Scientist: The target is structural protein P5 from Porphyromonas: MTQPRGLRNNNPLNIRRTQSKWLGEVDSLKGQRDTAFCQFSSLVYGYRAAGKLLQTYQKKYKLYVLSQIIGRWAPPSENNTRAYADRVATQMTQELGEPISVASLLDVCKDKETLCALLVSMHLVENGQFPSALELNAINQAVAMLCRG

The starting antibody Fv is: VH: QVQLQQSGPRLVRPSQTLSLTCAISGDSITNSNFVISWIRQSPSRGLEWLGRTAYFTSFRNDYAVSVKSRITVNPDTSRNQFTLQLNSVTPEDTALYYCARTDIQPHVPPQDLFGYWGQGTLVTVSS VL: QSALTQPASVSGSPGQSITISCTGTSSDIGDYDLINWYQQHPDKAPKVLLYEVSTRPSGVSSRFSGSKSGNTASLTISGLQAEDQADYHCSSDDENGEAVFGGGTKLTVL

Predicted starting complex, target first:
């Protein structure tokens, strides 16, 4: 069985290529170029780029509501945005041990546990499988990089 | 073709409210793929960013800390324009005021790149 | 006072190369120090000259180039021409996502 595309690319949340390059973004992996989606030299950089973008939604665009965050990340023109947001809310409830709905207000800039839970939950939706132990460790490393004082 | 047309009074007395309009043509202000910022320019402080407004199911304002207590930006979808209000002005608010547009995409690394500018409105605050 | 420091003025003769610096305190939230440069002629709005340190938009001469080392960005203009006489502004985002401009540099072509 082949890995999901995001995992083959070290880009678990499937960030699309643009003219700009993210920290740790590479032109190809193992001689294979994905022309549509970013490829990163490690999973840590892939999760870091995704977390940084989610933080930017909050800082610059004041997107705090889960459904609005997912609506920007996975617009209806390309995705079943409602189903995505519902699945993320369900998984975040499990990760945080408290009720999370699509209407919940999130603080991904100051609350490390919330950012971790969001990245885990979006990983599940994007790749169809829960993060492995190595992938969870990479998420924790990425969040530590984004939240260093 | 996107254009930003500014209007508003050029003289305002101290302690009053400065009010300026930015009308957008060529695109709807409810388009989530761009942001409108207000920027002013004075000899003493150069270019100074005042705030941005984006549309994501509703309008969302983010104001510079330096003016946050005095500034409001109001959209008008029927006229496709934004109105800046700056309260309690002093002569230090004398400046050339611009509105400017930043194009944004969901997965582009974040940046405030001001690709389109209005013509500018010189506002003098004096008695 | 601006968080980005530029020299107030620089000058050069036609055909020479000049460099304008932009120095700031980098915020650690950026895996990009996203430095943009604007050119502003008298009585006109600024226009984008370079973005993301060194990228030229369509229509900007290759005589304009950019680089960054540490927390200092540099705009270099080679083959200086009379029409390059203008004000030059750098900008970046701060740690709160606010856009910040340098104080501006007046370039005089002698």

How does it sit?

Colleague: All structures and binding effects here are computed, not measured. Numbering runs sequentially along each chain, and residues without a chain label are the target's. The third heavy-chain loop lies across W22, T56 and W73, while the second covers Y61 and L63. Heavy-chain D112 and light-chain D93 both form salt bridges with K60.

Scientist: Heavy-chain R60 touches Y61, K62, L63 and Q68; light-chain D31 pairs with R48 and K52. What does heavy-chain R60V/light-chain D31K do?

Colleague: It leaves predicted binding about unchanged, so the start remains the running best. Valine touches L63 and Q68, and lysine finds no steady partner. The pose shifts, and new contacts may compensate.

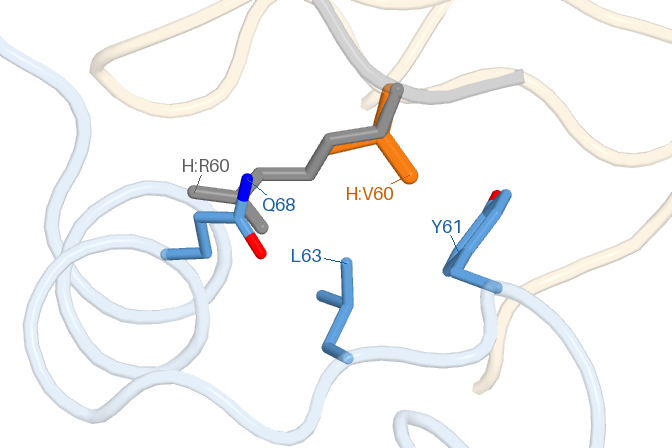
Heavy-chain R60V near Y61, L63 and Q68, with the old binder laid onto the new pose, the old side chain gray, the new orange and target residues blue. Here and below, any dashes link polar atoms that lie close in one sampled model; only those that persist from model to model count as bonds in the text.

Scientist: Heavy-chain F56 rests against Y61, L63 and R72, and heavy-chain P109 against S20 and W22. Does heavy-chain F56M/P109L make a weaker binder?

Colleague: Stronger, in fact, by prediction, and both substitutions carry forward. Methionine keeps the same partners, leucine reaches W22, L53 and T56, and heavy-chain A54 now meets Y61. Added hydrophobic packing may help, though neither substitution is isolated.

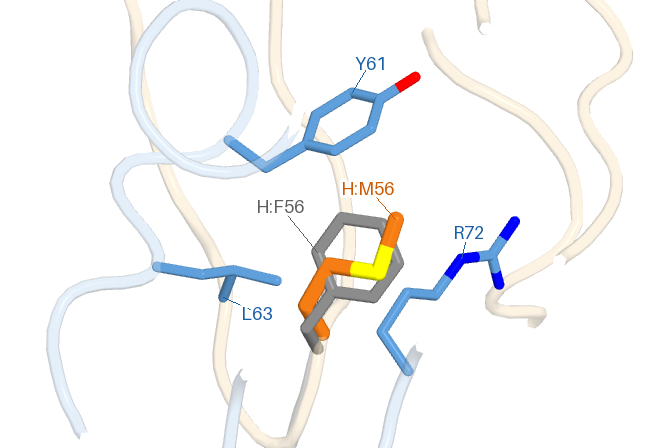
Heavy-chain F56M with Y61, L63 and R72.

Scientist: Heavy-chain V35N/A54V replaces two residues touching Y61. Does it compromise binding?

Colleague: Yes, severely, in the prediction. No reliable pose emerges, so contacts cannot explain it.

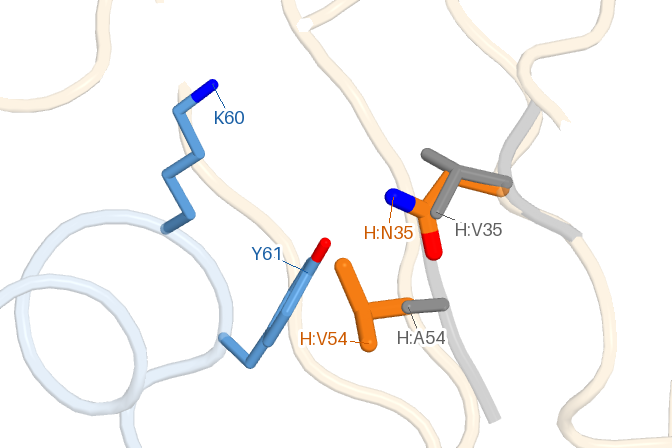
Heavy-chain V35N/A54V laid onto the earlier pose, beside K60 and Y61.

Scientist: Heavy-chain A54 touches Y61, and the light-chain E95 backbone hydrogen-bonds to K59. Assess whether heavy-chain A54L/light-chain E95Y damages binding.

Colleague: It does; predicted binding suffers greatly. Tyrosine only grazes K59. Leucine touches Y61, but heavy-chain M56 no longer does, suggesting crowding.

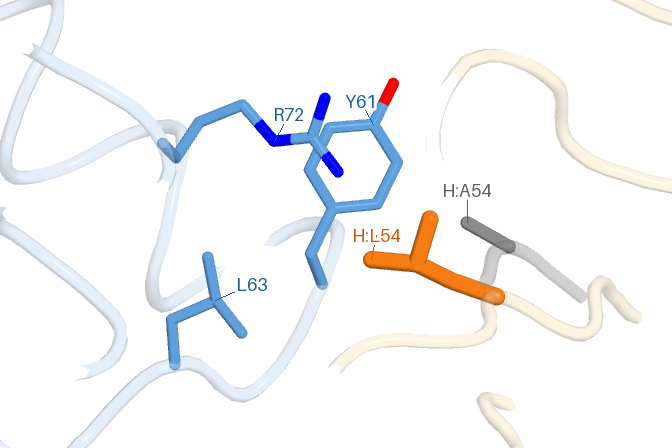
Heavy-chain A54L with Y61, L63 and R72.

Scientist: Heavy-chain M56 covers Y61, L63 and R72, while light-chain G30 grazes L23. Explain what heavy-chain M56G/light-chain G30Q does.

Colleague: It sharply impairs modelled binding. Neither new residue holds a contact. Glycine has no side chain, so it probably leaves that hydrophobic patch uncovered.

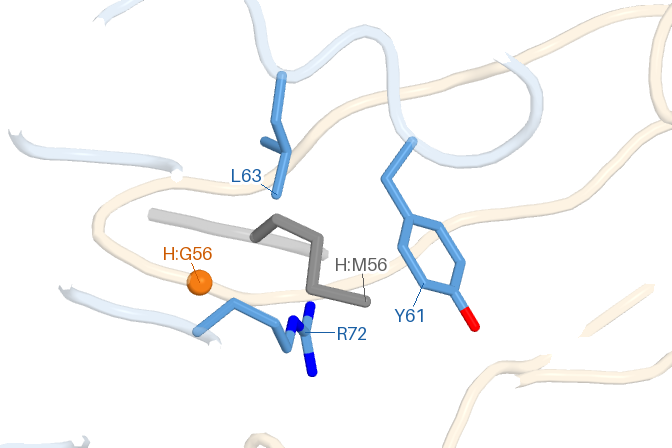
Heavy-chain M56G with Y61, L63 and R72.

Scientist: The heavy-chain S32 backbone bonds to R72, and heavy-chain R52 touches Y61 and the like-charged K60. Is heavy-chain S32G/R52L a weaker binder?

Colleague: Yes, it is predicted to be far weaker. Glycine keeps the bond, but leucine scarcely reaches K60, and heavy-chain I104 leaves Y61. Lost packing may outweigh any relief from repulsion.

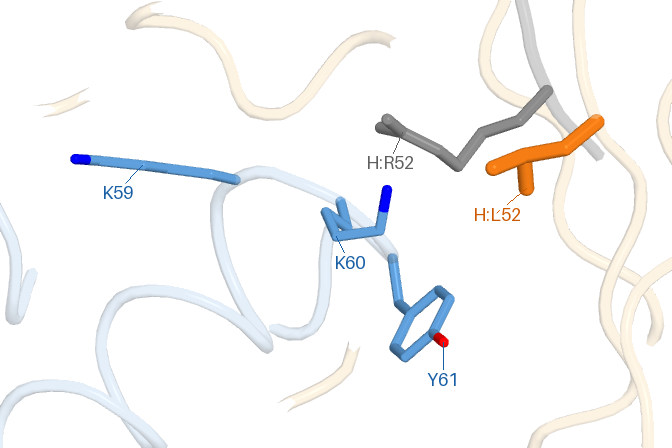
Heavy-chain R52L with K59, K60 and Y61.

Scientist: Heavy-chain H107 contacts R16 and W73, and light-chain G97 brushes K60. Does heavy-chain H107R/light-chain G97Y compromise binding relative to the running best?

Colleague: No, it's a predicted improvement, and both are kept. Arginine hydrogen-bonds to the L13 and W73 backbones and pairs with E126. Tyrosine lies against T56, K59 and K60. Either arginine's reach or the ring's added surface could be responsible.

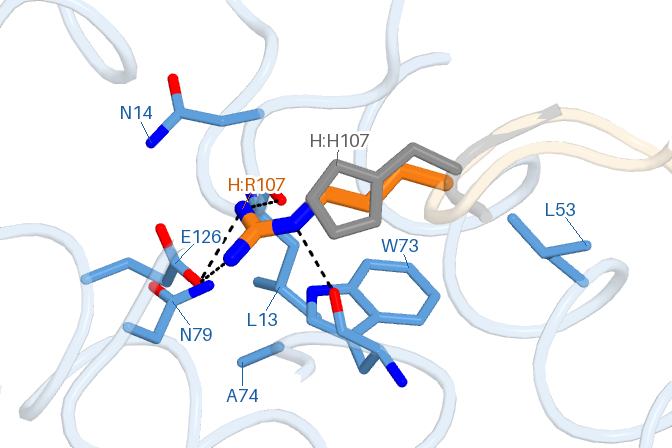
Heavy-chain H107R with L13, W73 and E126.

Scientist: Heavy-chain R60 touches L63 and bonds to Q68; light-chain D93 pairs with K60. Does heavy-chain R60L/light-chain D93W damage binding?

Colleague: It doesn't; computed binding is about stable, and the running best stays. Leucine makes only glancing contacts, but tryptophan lies against K60 and heavy-chain S58 bonds to Q68, perhaps compensating.

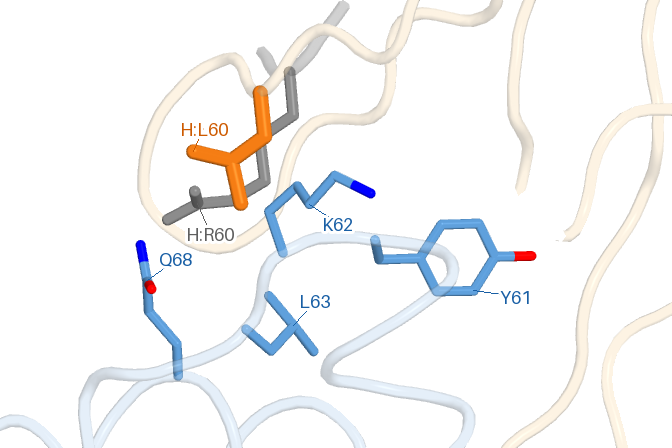
Heavy-chain R60L with Y61, K62, L63 and Q68.

Scientist: Light-chain D31 touches W22 and pairs with R48 and K52, while light-chain Y51 skims Q19. What does light-chain D31G/Y51R do?

Colleague: It leaves predicted binding essentially unchanged and isn't kept. Glycine makes a backbone bond with L23, and arginine rests against Q19, possibly offsetting the lost salt bridges.

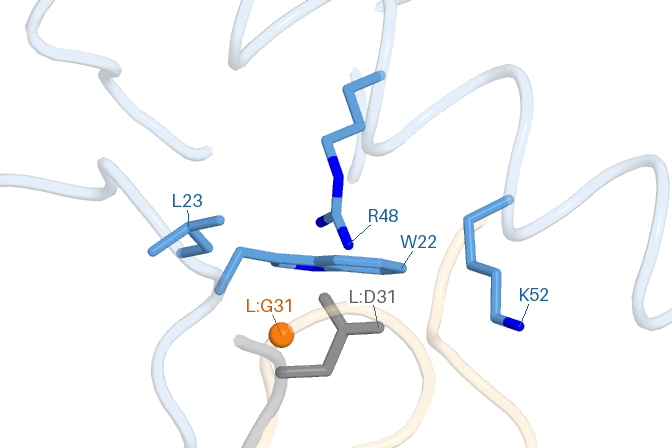
Light-chain D31G with W22, L23, R48 and K52.

Scientist: Heavy-chain L109 touches W22 and T56, and heavy-chain D112 pairs with K60. Might heavy-chain L109M/D112Q make a weaker binder?

Colleague: Yes, weaker by prediction. Methionine keeps both partners, while glutamine hardly reaches K60, so the lost charge pair is the likelier cause.

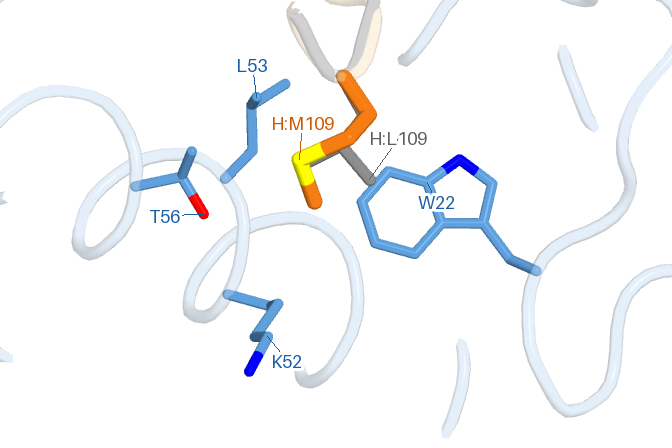
Heavy-chain L109M with W22, L53 and T56.

Scientist: Heavy-chain R107 engages L13, R16, Y57, W73 and E126; light-chain D31 meets W22, R48 and K52. Does heavy-chain R107L/light-chain D31E compromise binding?

Colleague: No, it roughly matches the running best in the prediction, without replacing it. Leucine lies against R16 and W73 and retains backbone bonds to R16 and Y57. Glutamate pairs with R48. The E126 salt bridge thus seems dispensable.

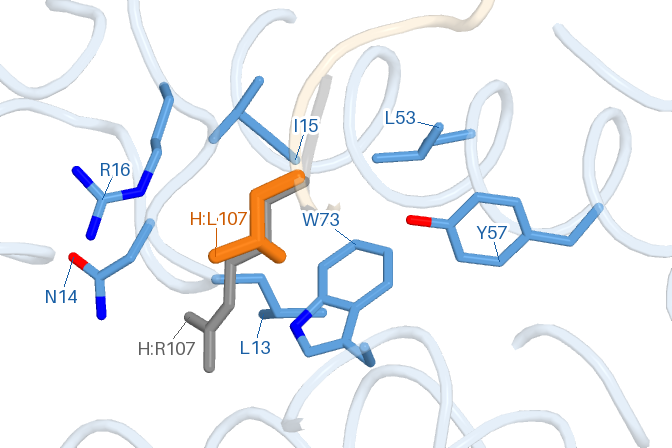
Heavy-chain R107L with R16, Y57 and W73.

Scientist: Starting from those same residues and contacts, assess whether heavy-chain R107K/light-chain D31Q damages binding.

Colleague: It does; modelled binding suffers. Lysine keeps the E126 pairing but loses the hydrogen bonds to L13, Y57 and W73, and glutamine has no lasting contact. Either loss may matter, and keeping the positive charge apparently isn't enough.

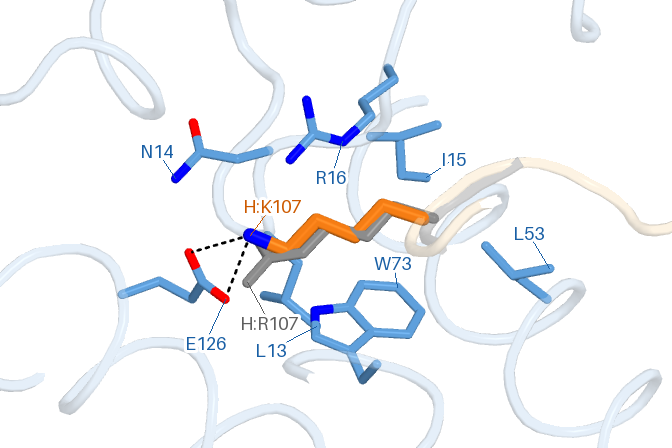
Heavy-chain R107K with L13, R16, W73 and E126.

Scientist: Heavy-chain P106 rests on P75, and heavy-chain D112 pairs with K60. Explain what heavy-chain P106W/D112Q does.

Colleague: It greatly impairs predicted binding. Both new residues touch the same partners, but the salt bridge goes, as do two hydrogen bonds to R72 elsewhere. Replacing the rigid proline may also unsettle the loop.

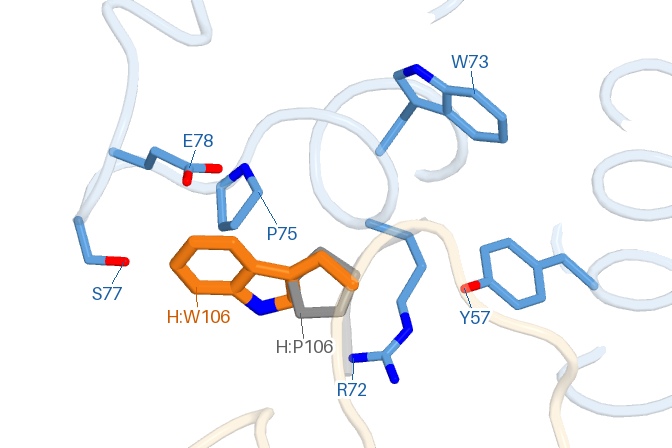
Heavy-chain P106W with R72, W73 and P75.

Scientist: Heavy-chain Q111 grazes K60, and light-chain T55 touches Q19. Is heavy-chain Q111N/light-chain T55H a weaker binder?

Colleague: Not weaker; it's predicted to be stronger and becomes the running best. Asparagine still only grazes K60, while histidine keeps Q19 and adds a hydrogen bond to S20. That bond may help, as may a regained salt bridge between heavy-chain D62 and K62.

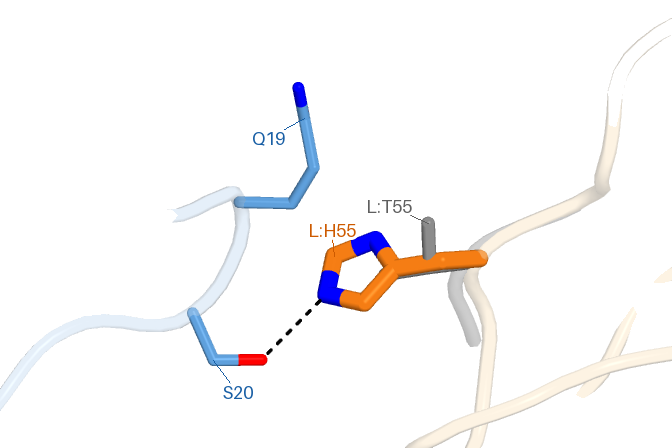
Light-chain T55H with Q19 and S20.

Scientist: Heavy-chain D112Q/light-chain D93N replaces both aspartates paired with K60. Does it compromise binding?

Colleague: Yes, heavily, by prediction. Glutamine makes no steady contact, and asparagine just brushes K60. Neutral amides probably cannot stand in for acids around this lysine.

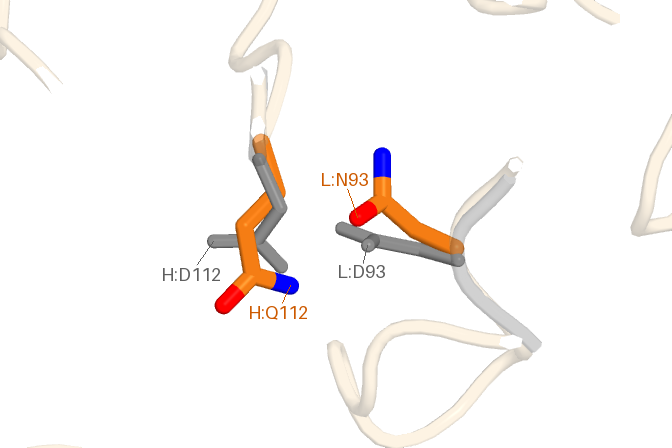
Heavy-chain D112Q/light-chain D93N, with the old binder laid onto the new pose and no target residue near enough to draw.

Scientist: Heavy-chain R107 engages L13, R16, Y57, W73 and E126, and heavy-chain L109 touches W22 and T56. Does heavy-chain R107I/L109V damage binding?

Colleague: It does; computed binding suffers badly. Isoleucine touches I15 and W73 without the backbone bonds, and valine merely skims L53. Both branch close to the backbone, which may distort the loop where leucine fits.

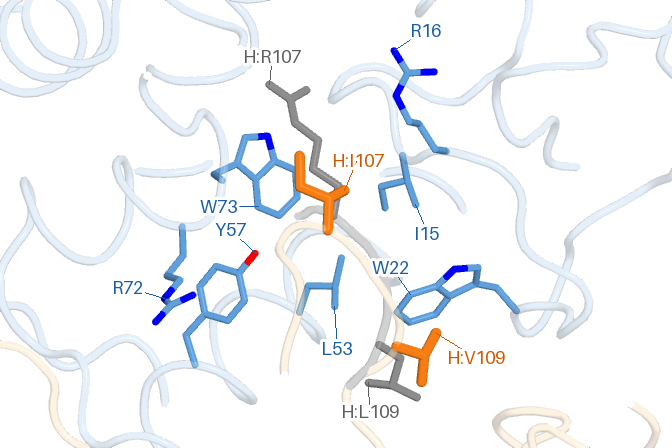
Heavy-chain R107I/L109V with I15, W22, L53 and W73.

Scientist: Which design is best overall?

Colleague: The one carrying heavy-chain F56M/H107R/P109L/Q111N and light-chain T55H/G97Y. It is predicted to bind far better than the start, with a confidently modelled interface.

Its sequence is: VH: QVQLQQSGPRLVRPSQTLSLTCAISGDSITNSNFVISWIRQSPSRGLEWLGRTAYMTSFRNDYAVSVKSRITVNPDTSRNQFTLQLNSVTPEDTALYYCARTDIQPRVLPNDLFGYWGQGTLVTVSS VL: QSALTQPASVSGSPGQSITISCTGTSSDIGDYDLINWYQQHPDKAPKVLLYEVSHRPSGVSSRFSGSKSGNTASLTISGLQAEDQADYHCSSDDENYEAVFGGGTKLTVL

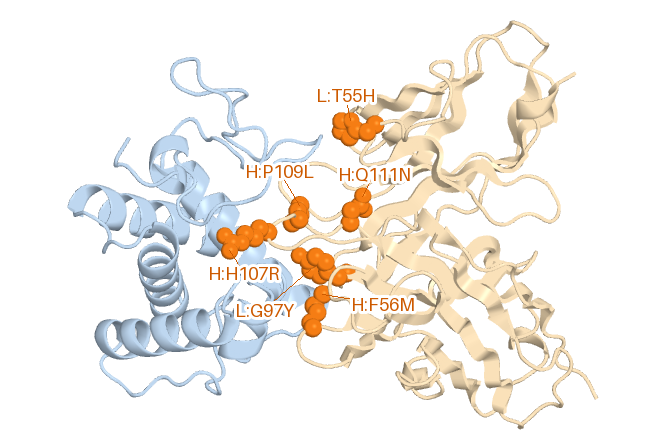
The whole final complex, with the target pale blue, the binder pale orange and side chains that differ from the start as orange spheres.

Scientist: What does this target want from a binder?

Colleague: The substitutions come in pairs, so individual roles are inferred. The predictions favor a third heavy-chain loop that keeps its backbone bonds to R16 and Y57, with arginine or leucine at heavy-chain 107 against W73. They favor leucine at heavy-chain 109 beside W22, methionine at heavy-chain 56 over Y61 and L63, and an acid at heavy-chain 112 facing K60. Light-chain Y97 and light-chain H55 appear to add useful packing and a hydrogen bond, while heavy-chain 60 and light-chain 31 seem more tolerant.

The predictions argue against neutralizing heavy-chain D112, enlarging heavy-chain A54, stripping away packing around Y61, or putting tryptophan at heavy-chain 106. They also disfavor pairing isoleucine at heavy-chain 107 with valine at heavy-chain 109.